# A nanobody against an archaeal Nudix hydrolase

The target is a Nudix hydrolase domain-containing protein from Archaea.

Target sequence: MIKKIDSDLYKKIVENIPIPCVDVMVFDKNLEKTLLFLRKNHPAKGENFSIGGRLHKGETLIECAQRNLEKETGLKIKKNKFFYVGVINEIFENSMFEGVSTHNLVHYFALKLNCNPFISLDNQHSKFEWFIIHDETLHSYIKEKINKSLEYFKNGKKG

Starting nanobody, numbered sequentially along the chain, as is the target: EVQLVESGGGVVQPGGSLRLSCAASGSISSFYAMAWYRQAPGKQRELVALITFLDSTRSADSVKGRFTISRVNAKDTVYLQMNSLRPEDTALYYCYMFEIYRGDSSRYWGQGTLVTVSS

The two are predicted to dock like this:
């Protein structure tokens, strides 16, 4: 079902179309902090970014959210705990391919944890940390996803 | 734009108590985080206590058990109850509020209120 795309083909895809992605904005019980990880690779290398990845052909948005969360954290969370917040365009001048920019069409869900679980790292990230929701140093795309997610939890509105 | 006005600072002896107030010009029920920070001369501004819109609270280790943040939405006011004050608590205390509106965030600071704990 899910296939690894050949690198040469993937480069052509990245060069020519926006890539559909699904992120999960993970919050602590009190909605005080969000879980982010330091990116080792472009795009956004050196930034603390949300959990997520590319939507695979044949996968629904919620299936992708669940897969990305488990892959990156080891957390196995039921689908009814994920709240769809919205979609943003994440555009970077670089990508994993030299000379090729990134345009991700990012659908994102919000998730509130009941407790502080044990979390394992995947090999794409050096570490993850909890960041306060109003941290001024975070990337503008991360701030937007935080803000929209918190509005959803408070008001129940979709973005 | 929301205006924040702190009050309740002053001079107090060690072991004493003070209650700081931060009155907002708008409804605080719309804010996502409210906090007190402090800055002693020659030091960086530091978080003292924070309360979220869910009424979850957090305090710096240096004040834990002595300082309590609270709010009263009907008065649009956030409080800091400071007990068992120490000379090292001497600082300018700032009210802070974090607002989100349609995905945009705004941060509001008061002008500060001075707390002096003199031995």
């Amino acid at each position: 079902m899910i296939k690894k795309i050949d690198s040469d083909l993937y480069k052509k895809i990245v060069e020519n179309i926006p890539i559909p992605c699904v992120d999960v904005m993970v919050f602590d019980k009190n909605l005080e902090k969000t879980l982010l990880f330091l990116r080792k690779n472009h795009p956004a290398k050196g930034e603390n970014f949300s959990i997520g990845g590319r939507l695979h052909k044949g996968e629904t948005l919620i299936e992708c959210a669940q897969r990305n969360l488990e892959k990156e954290t080891g957390l196995k969370i039921k689908k009814n705990k994920f709240f769809y917040v919205g979609v943003i365009n994440e555009i970077f001048e670089n990508s994993m391919f030299e000379g090729v920019s990134t345009h991700n069409l990012v659908h994102y869900f919000a998730l509130k944890l009941n407790c502080n679980p044990f979390i394992s790292l995947d090999n794409q990230h050096s570490k993850f940390e909890w960041f306060i929701i109003h941290d001024e140093t975070l990337h503008s795309y991360i701030k937007e996803k935080i803000n929209k997610s918190l509005e959803y939890f408070k008001n129940g509105k979709k973005g | 734009e929301v205006q924040l006005v702190e009050s309740g600072g002053g001079v107090v002896q060690p072991g004493g108590s003070l209650r700081l107030s931060c009155a907002a010009s708008g409804s605080i029920s719309s804010f996502y985080a409210m906090a007190w920070y402090r800055q002693a001369p020659g030091k960086q501004r530091e978080l003292v206590a924070l309360i979220t819109f869910l009424d979850s609270t957090r305090s710096a280790d240096s004040v834990k058990g002595r300082f309590t943040i609270s709010r009263v939405n009907a008065k649009d006011t956030v409080y800091l109850q400071m007990n068992s004050l120490r000379p090292e608590d001497t600082a300018l205390y700032y009210c802070y509020m974090f607002e989100i509106y349609r995905g945009d965030s705004s941060r509001y600071w008061g002008q500060g209120t001075l707390v002096t704990v003199s031995s």

All structures and changes in binding described here come from computer prediction, with no laboratory measurement.

## CDR3 and CDR2 at the target surface

The first variant changes the binder's Phe98 to Asn and Gly103 to Thr. With these in place, the target is predicted to be engaged far worse than by the starting design. In that design, Phe98 lies against target His134, and the Gly103 backbone hydrogen-bonds to target Asn147 and Glu151. The variant has no reliable pose, so its contacts are unknown. Asn gives up an aromatic face, and a branched Thr may crowd a closely approaching backbone.

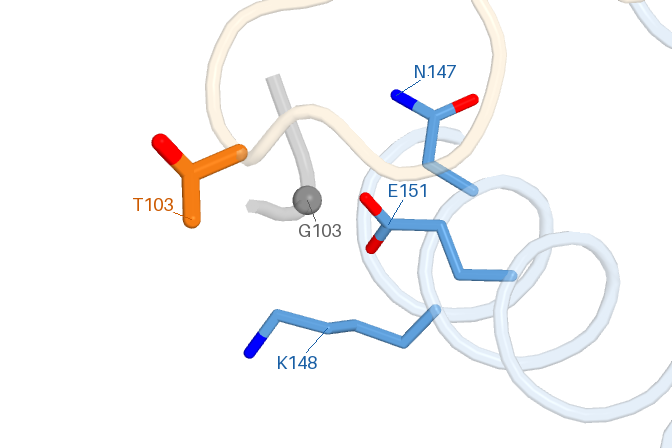
Gly103 to Thr, overlaid on the earlier pose near Asn147, Lys148 and Glu151, with the old side chain gray, the new one orange and target residues blue. These views use one predicted model apiece and draw its polar contacts as dashes; the text goes by what most predictions agree on, which may be fewer bonds.

When Ser30 to Asn and Leu54 to Tyr are introduced into the current lead, still the starting design, predicted binding declines sharply. The binder's Ser30 makes a backbone hydrogen bond to target Lys154, while Leu54 meets target Leu31. The model cannot place this variant with confidence. A bulkier Tyr may spoil the leucine pairing, though either substitution could be responsible.

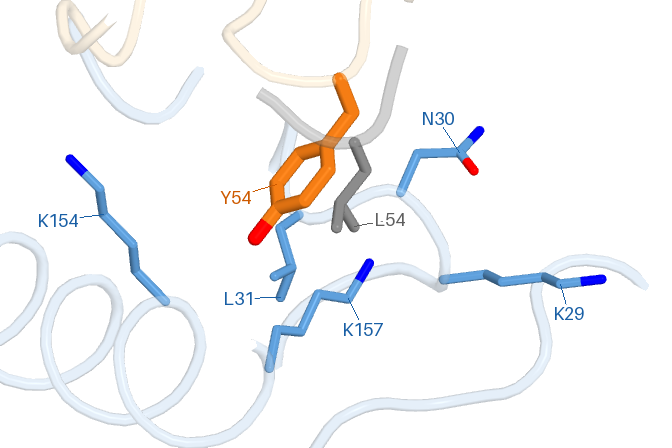
Leu54 to Tyr, with target Lys29, Asn30, Leu31 and Lys154.

The computed result for Leu50 to Ser with Ser56 to His is a large loss. In CDR2 of the lead, Leu50 only grazes target Glu32 and His134, whereas Ser56 nestles against target Asn30 and hydrogen-bonds to it. No dependable complex emerges. His may be too large for that polar contact, and Ser at 50 removes hydrophobic bulk that could support the binder's own surface.

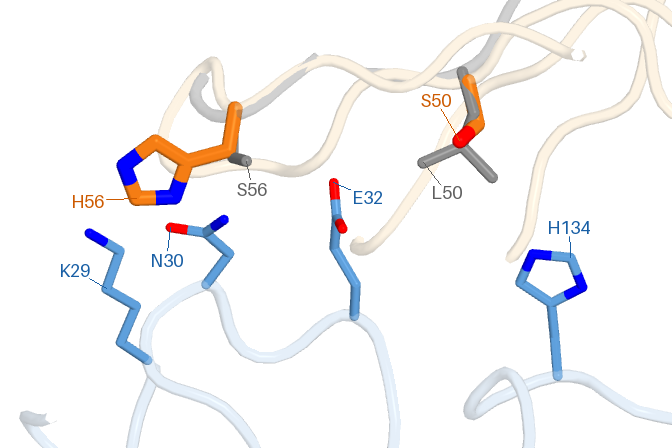
Ser56 to His and Leu50 to Ser, with target Lys29, Asn30, Glu32 and His134.

With Phe53 to Glu and Ile100 to Gln, modelled engagement is far weaker than the lead's. Phe53 normally rests on target Leu31 and Lys154, and Ile100 on the target helix bearing Asn147, Leu150 and Glu151. The variant's position is uncertain, but both substitutions put polar groups where a target leucine had a nonpolar partner, a plausible cost.

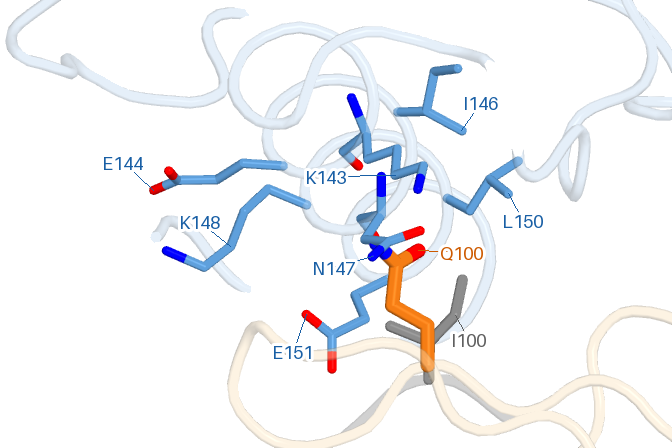
Ile100 to Gln, overlaid on the earlier pose near target Asn147, Leu150 and Glu151.

## The His134 patch and the neighbouring helix

When Phe98 to Trp and Asp104 to Glu enter the lead, predicted binding improves. Phe98 packs only against target His134, while the larger Trp also reaches Ile133 and Leu150, joining the target's loop and helix under one ring system. Glu104 merely brushes target Asn147, as Asp did. Trp is therefore the likelier contributor, although it is not tested alone. Both substitutions are carried forward.

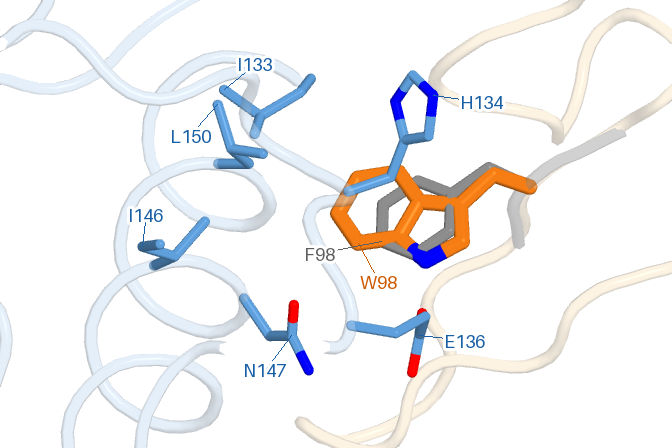
Phe98 to Trp, with target Ile133, His134 and Leu150.

For Tyr101 to Arg with Gly103 to Asp, the prediction is a large loss. Tyr101 has only a glancing contact with target Glu151, but Gly103 supplies backbone hydrogen bonds to that residue and Asn147. The variant finds no convincing pose. Asp would bring negative charge near Glu151, and the losses with both Thr and Asp suggest that position 103 has little room for a side chain.

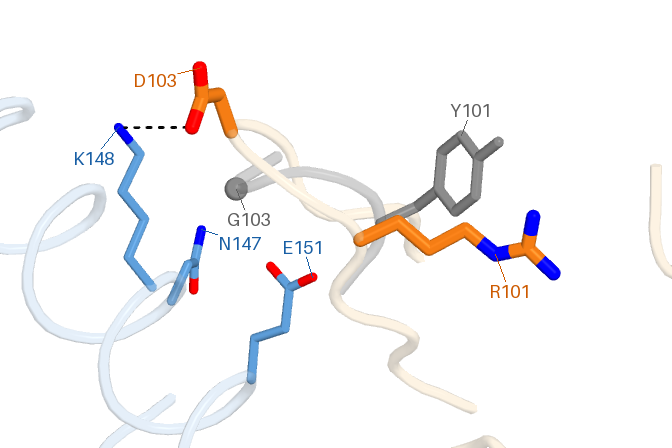
Gly103 to Asp and Tyr101 to Arg, with target Asn147, Lys148 and Glu151.

With Ser56 to Asp and Ile100 to Leu in place, the target is expected to be engaged far less well. The lead sets Ser56 against target Asn30 and Ile100 against the helix, while the variant cannot be placed reliably. Leu remains hydrophobic but branches differently, so shape may matter at 100. Alternatively, the new charge at 56 may be at fault.

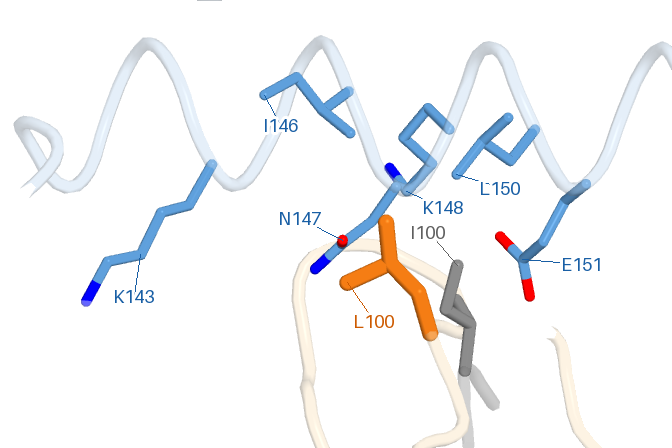
Ile100 to Leu, overlaid on the earlier pose near target Asn147, Leu150 and Glu151.

Introducing Leu50 to Asp and Ser105 to Val makes computed binding fall steeply. Both original residues sit at the margin, Leu50 near target Glu32, Ile132 and His134, and Ser105 near Asn147. Such light contacts explain little, and the variant has no trustworthy pose. Asp could repel Glu32 or, like Ser before it, deprive position 50 of useful hydrophobic bulk.

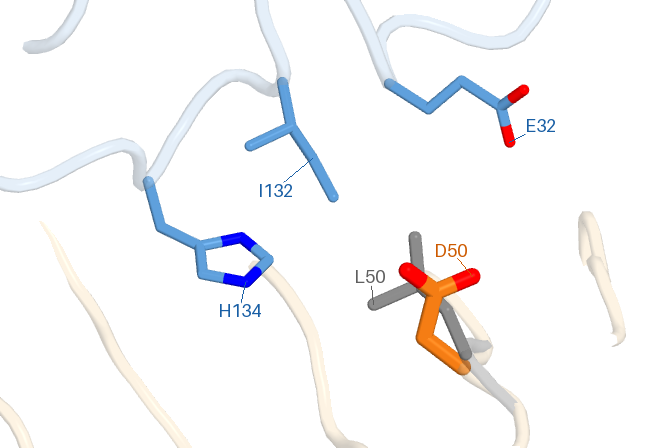
Leu50 to Asp, overlaid on the earlier pose near target Glu32, Ile132 and His134.

The predicted outcome for Ala33 to Ile with Arg107 to Ser is a gain. In CDR1, Ala33 scarcely reaches target His134, whereas Ile packs against both it and Ile133, probably filling spare space. In CDR3, Ser107 hydrogen-bonds to target Glu136, which Arg leaned against. Elsewhere, the binder's Ser105 gains a hydrogen bond to Asn147 and its Tyr37 loses one to His134. The two substitutions cannot be credited separately, and both join the lead.

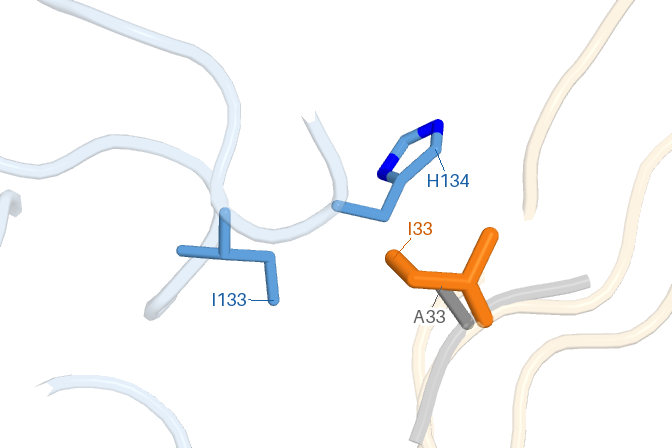
Ala33 to Ile, with target Ile133 and His134.

With Leu50 to Ile and Arg102 to Lys, the target is modelled as better engaged than by the current lead. The contacts do not reveal why. Ile50 still only skims target Glu32 and His134, and Lys102 keeps the backbone hydrogen bond to Glu151. These conservative substitutions preserve hydrophobicity and positive charge, respectively, and both are retained.

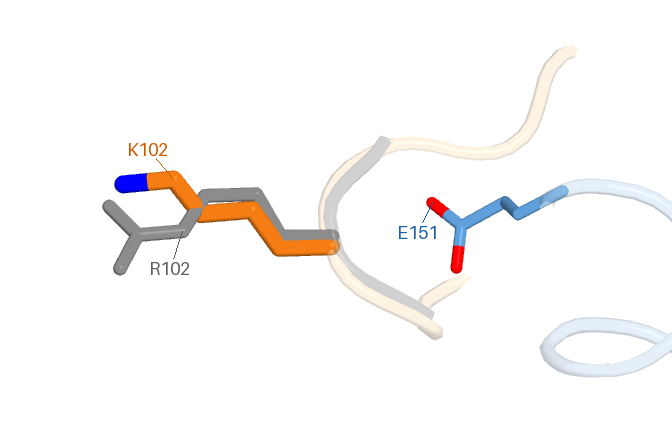
Arg102 to Lys, with target Glu151.

When Tyr96 to Lys and Glu104 to Ser are introduced, predicted binding drops greatly. Tyr96 packs against target His134 in the lead, while Glu104 hardly meets Asn147. The variant yields no credible arrangement. Exchanging an aromatic ring for a flexible, charged chain beside His134 seems the more likely cause.

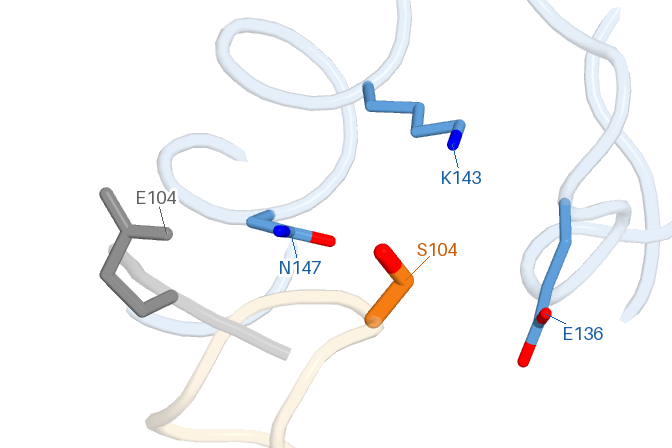
Glu104 to Ser, overlaid on the earlier pose near target Glu136, Lys143 and Asn147.

The computed verdict on Trp98 to Ser with Ile100 to Tyr is a heavy loss. These neighbours together cover target Ile133, His134, Asn147, Leu150 and Glu151, and without them the pose is unresolved. Ser cannot span the surface that Trp covers, and Tyr may fit poorly against the helix. Gln, Leu and Tyr at 100 all accompany large losses, though always alongside another substitution.

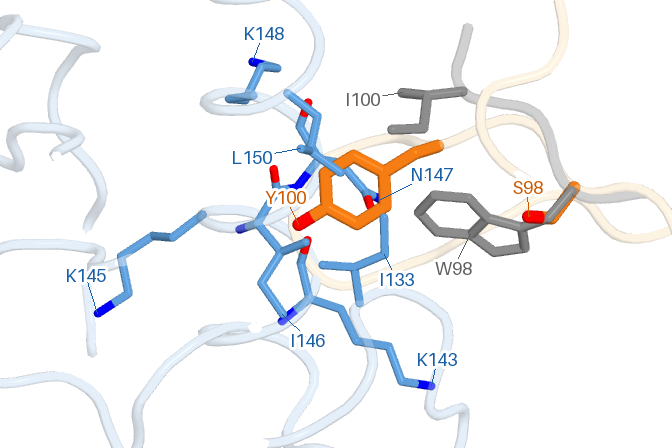
Ile100 to Tyr and Trp98 to Ser, overlaid on the earlier pose near target Ile133, Asn147 and Leu150.

With Tyr96 to His and Tyr101 to Phe, predicted engagement is far poorer than the lead's. His96 retains only a faint contact with target His134, and Phe101 stays as marginal to Glu151 as Tyr was. The binder's Ser29 also loses its backbone hydrogen bond to target Lys154, and its Tyr32 leaves Leu150 and Lys154. New packing by binder Phe31 on Lys154 and Phe53 on Leu150 apparently fails to compensate. As with Lys, the result suggests that Tyr's ring is useful at 96.

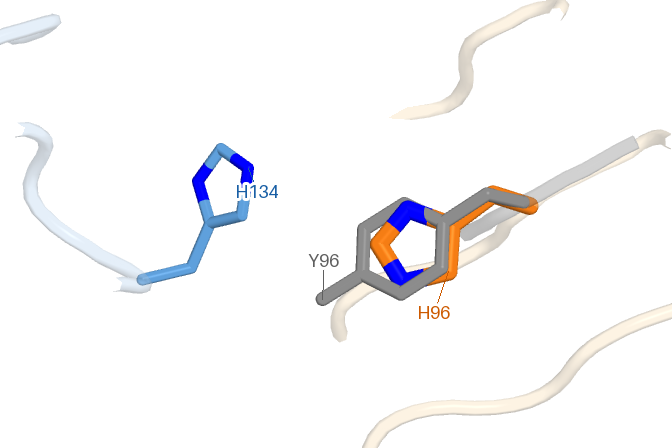
Tyr96 to His, with target His134.

## The contacts at Lys154 and Glu136

When the binder's Ser29 changes to Pro and Ser107 to Asn, modelled binding declines markedly. Asn107 keeps the hydrogen bond to target Glu136 and adds packing, but Pro29 loses the backbone bond to Lys154 and makes no stable target contact. Binder Tyr32 again leaves Leu150 and Lys154, and binder Ile33 leaves target Ile133, while Phe31, Phe53 and Arg58 gain packing on Lys154, Leu150 and Glu32, respectively. Proline restricts the backbone and lacks an amide hydrogen, so an altered CDR1 is a reasonable explanation.

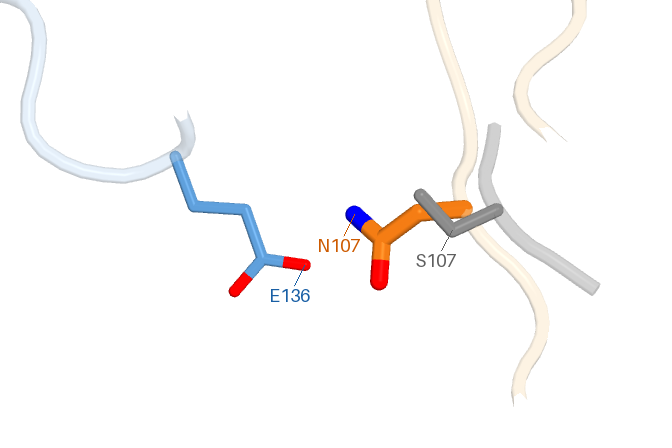
Ser107 to Asn, with target Glu136.

The prediction for Ser30 to Thr with Ser107 to Asp is a loss, though a less severe one. Thr30 only brushes target Lys154, where Ser made a backbone hydrogen bond. Asp107 replaces the hydrogen bond to target Glu136 with a close approach of two negative charges. Either change could contribute, and the lead stands.

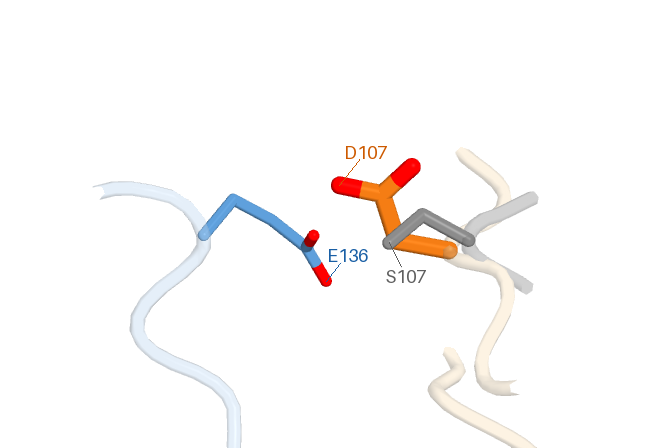
Ser107 to Asp, with target Glu136.

## The interface as a whole

The best design carries Ala33 to Ile, Leu50 to Ile, Phe98 to Trp, Arg102 to Lys, Asp104 to Glu and Arg107 to Ser. It is predicted to bind far better than the starting nanobody, with moderate confidence in the modelled interface.

Its sequence is: EVQLVESGGGVVQPGGSLRLSCAASGSISSFYIMAWYRQAPGKQRELVAIITFLDSTRSADSVKGRFTISRVNAKDTVYLQMNSLRPEDTALYYCYMWEIYKGESSSYWGQGTLVTVSS

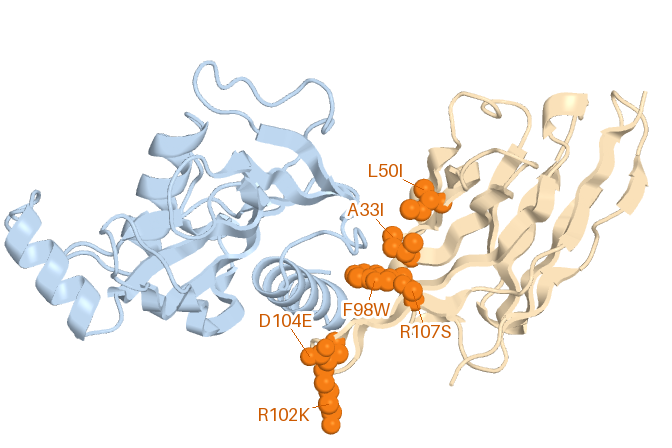
The final complex, with the target pale blue, the binder pale orange and side chains that differ from the start as orange spheres.

The predictions favor hydrophobic and aromatic cover over target Ile133, His134 and Leu150. The binder provides it through Ile33, Tyr96, a large Trp98 and a branched Ile100, with framework Tyr37 hydrogen-bonding to His134 in the final model. Along the target helix, they favor keeping Tyr32 for packing and preserving the backbone hydrogen bonds from Ser29 and Ser30 to Lys154, Lys102 to Glu151, and Gly103 to Asn147 and Glu151.

Around target Asn30, Leu31 and Glu32, the favored binder has nonpolar Phe53 and Leu54, a small hydroxyl at 56 and a salt bridge from Arg58, with an aliphatic residue at 50. Small neutral serines at 105 and 107 suit target Asn147 and Glu136.

Because substitutions come in pairs, the cautions for individual binder positions remain inferences. The predictions argue against small polar residues at 50 or 98, replacing Tyr96 or Ile100, adding a side chain at 103, proline at 29, and acidic groups facing the target's glutamates.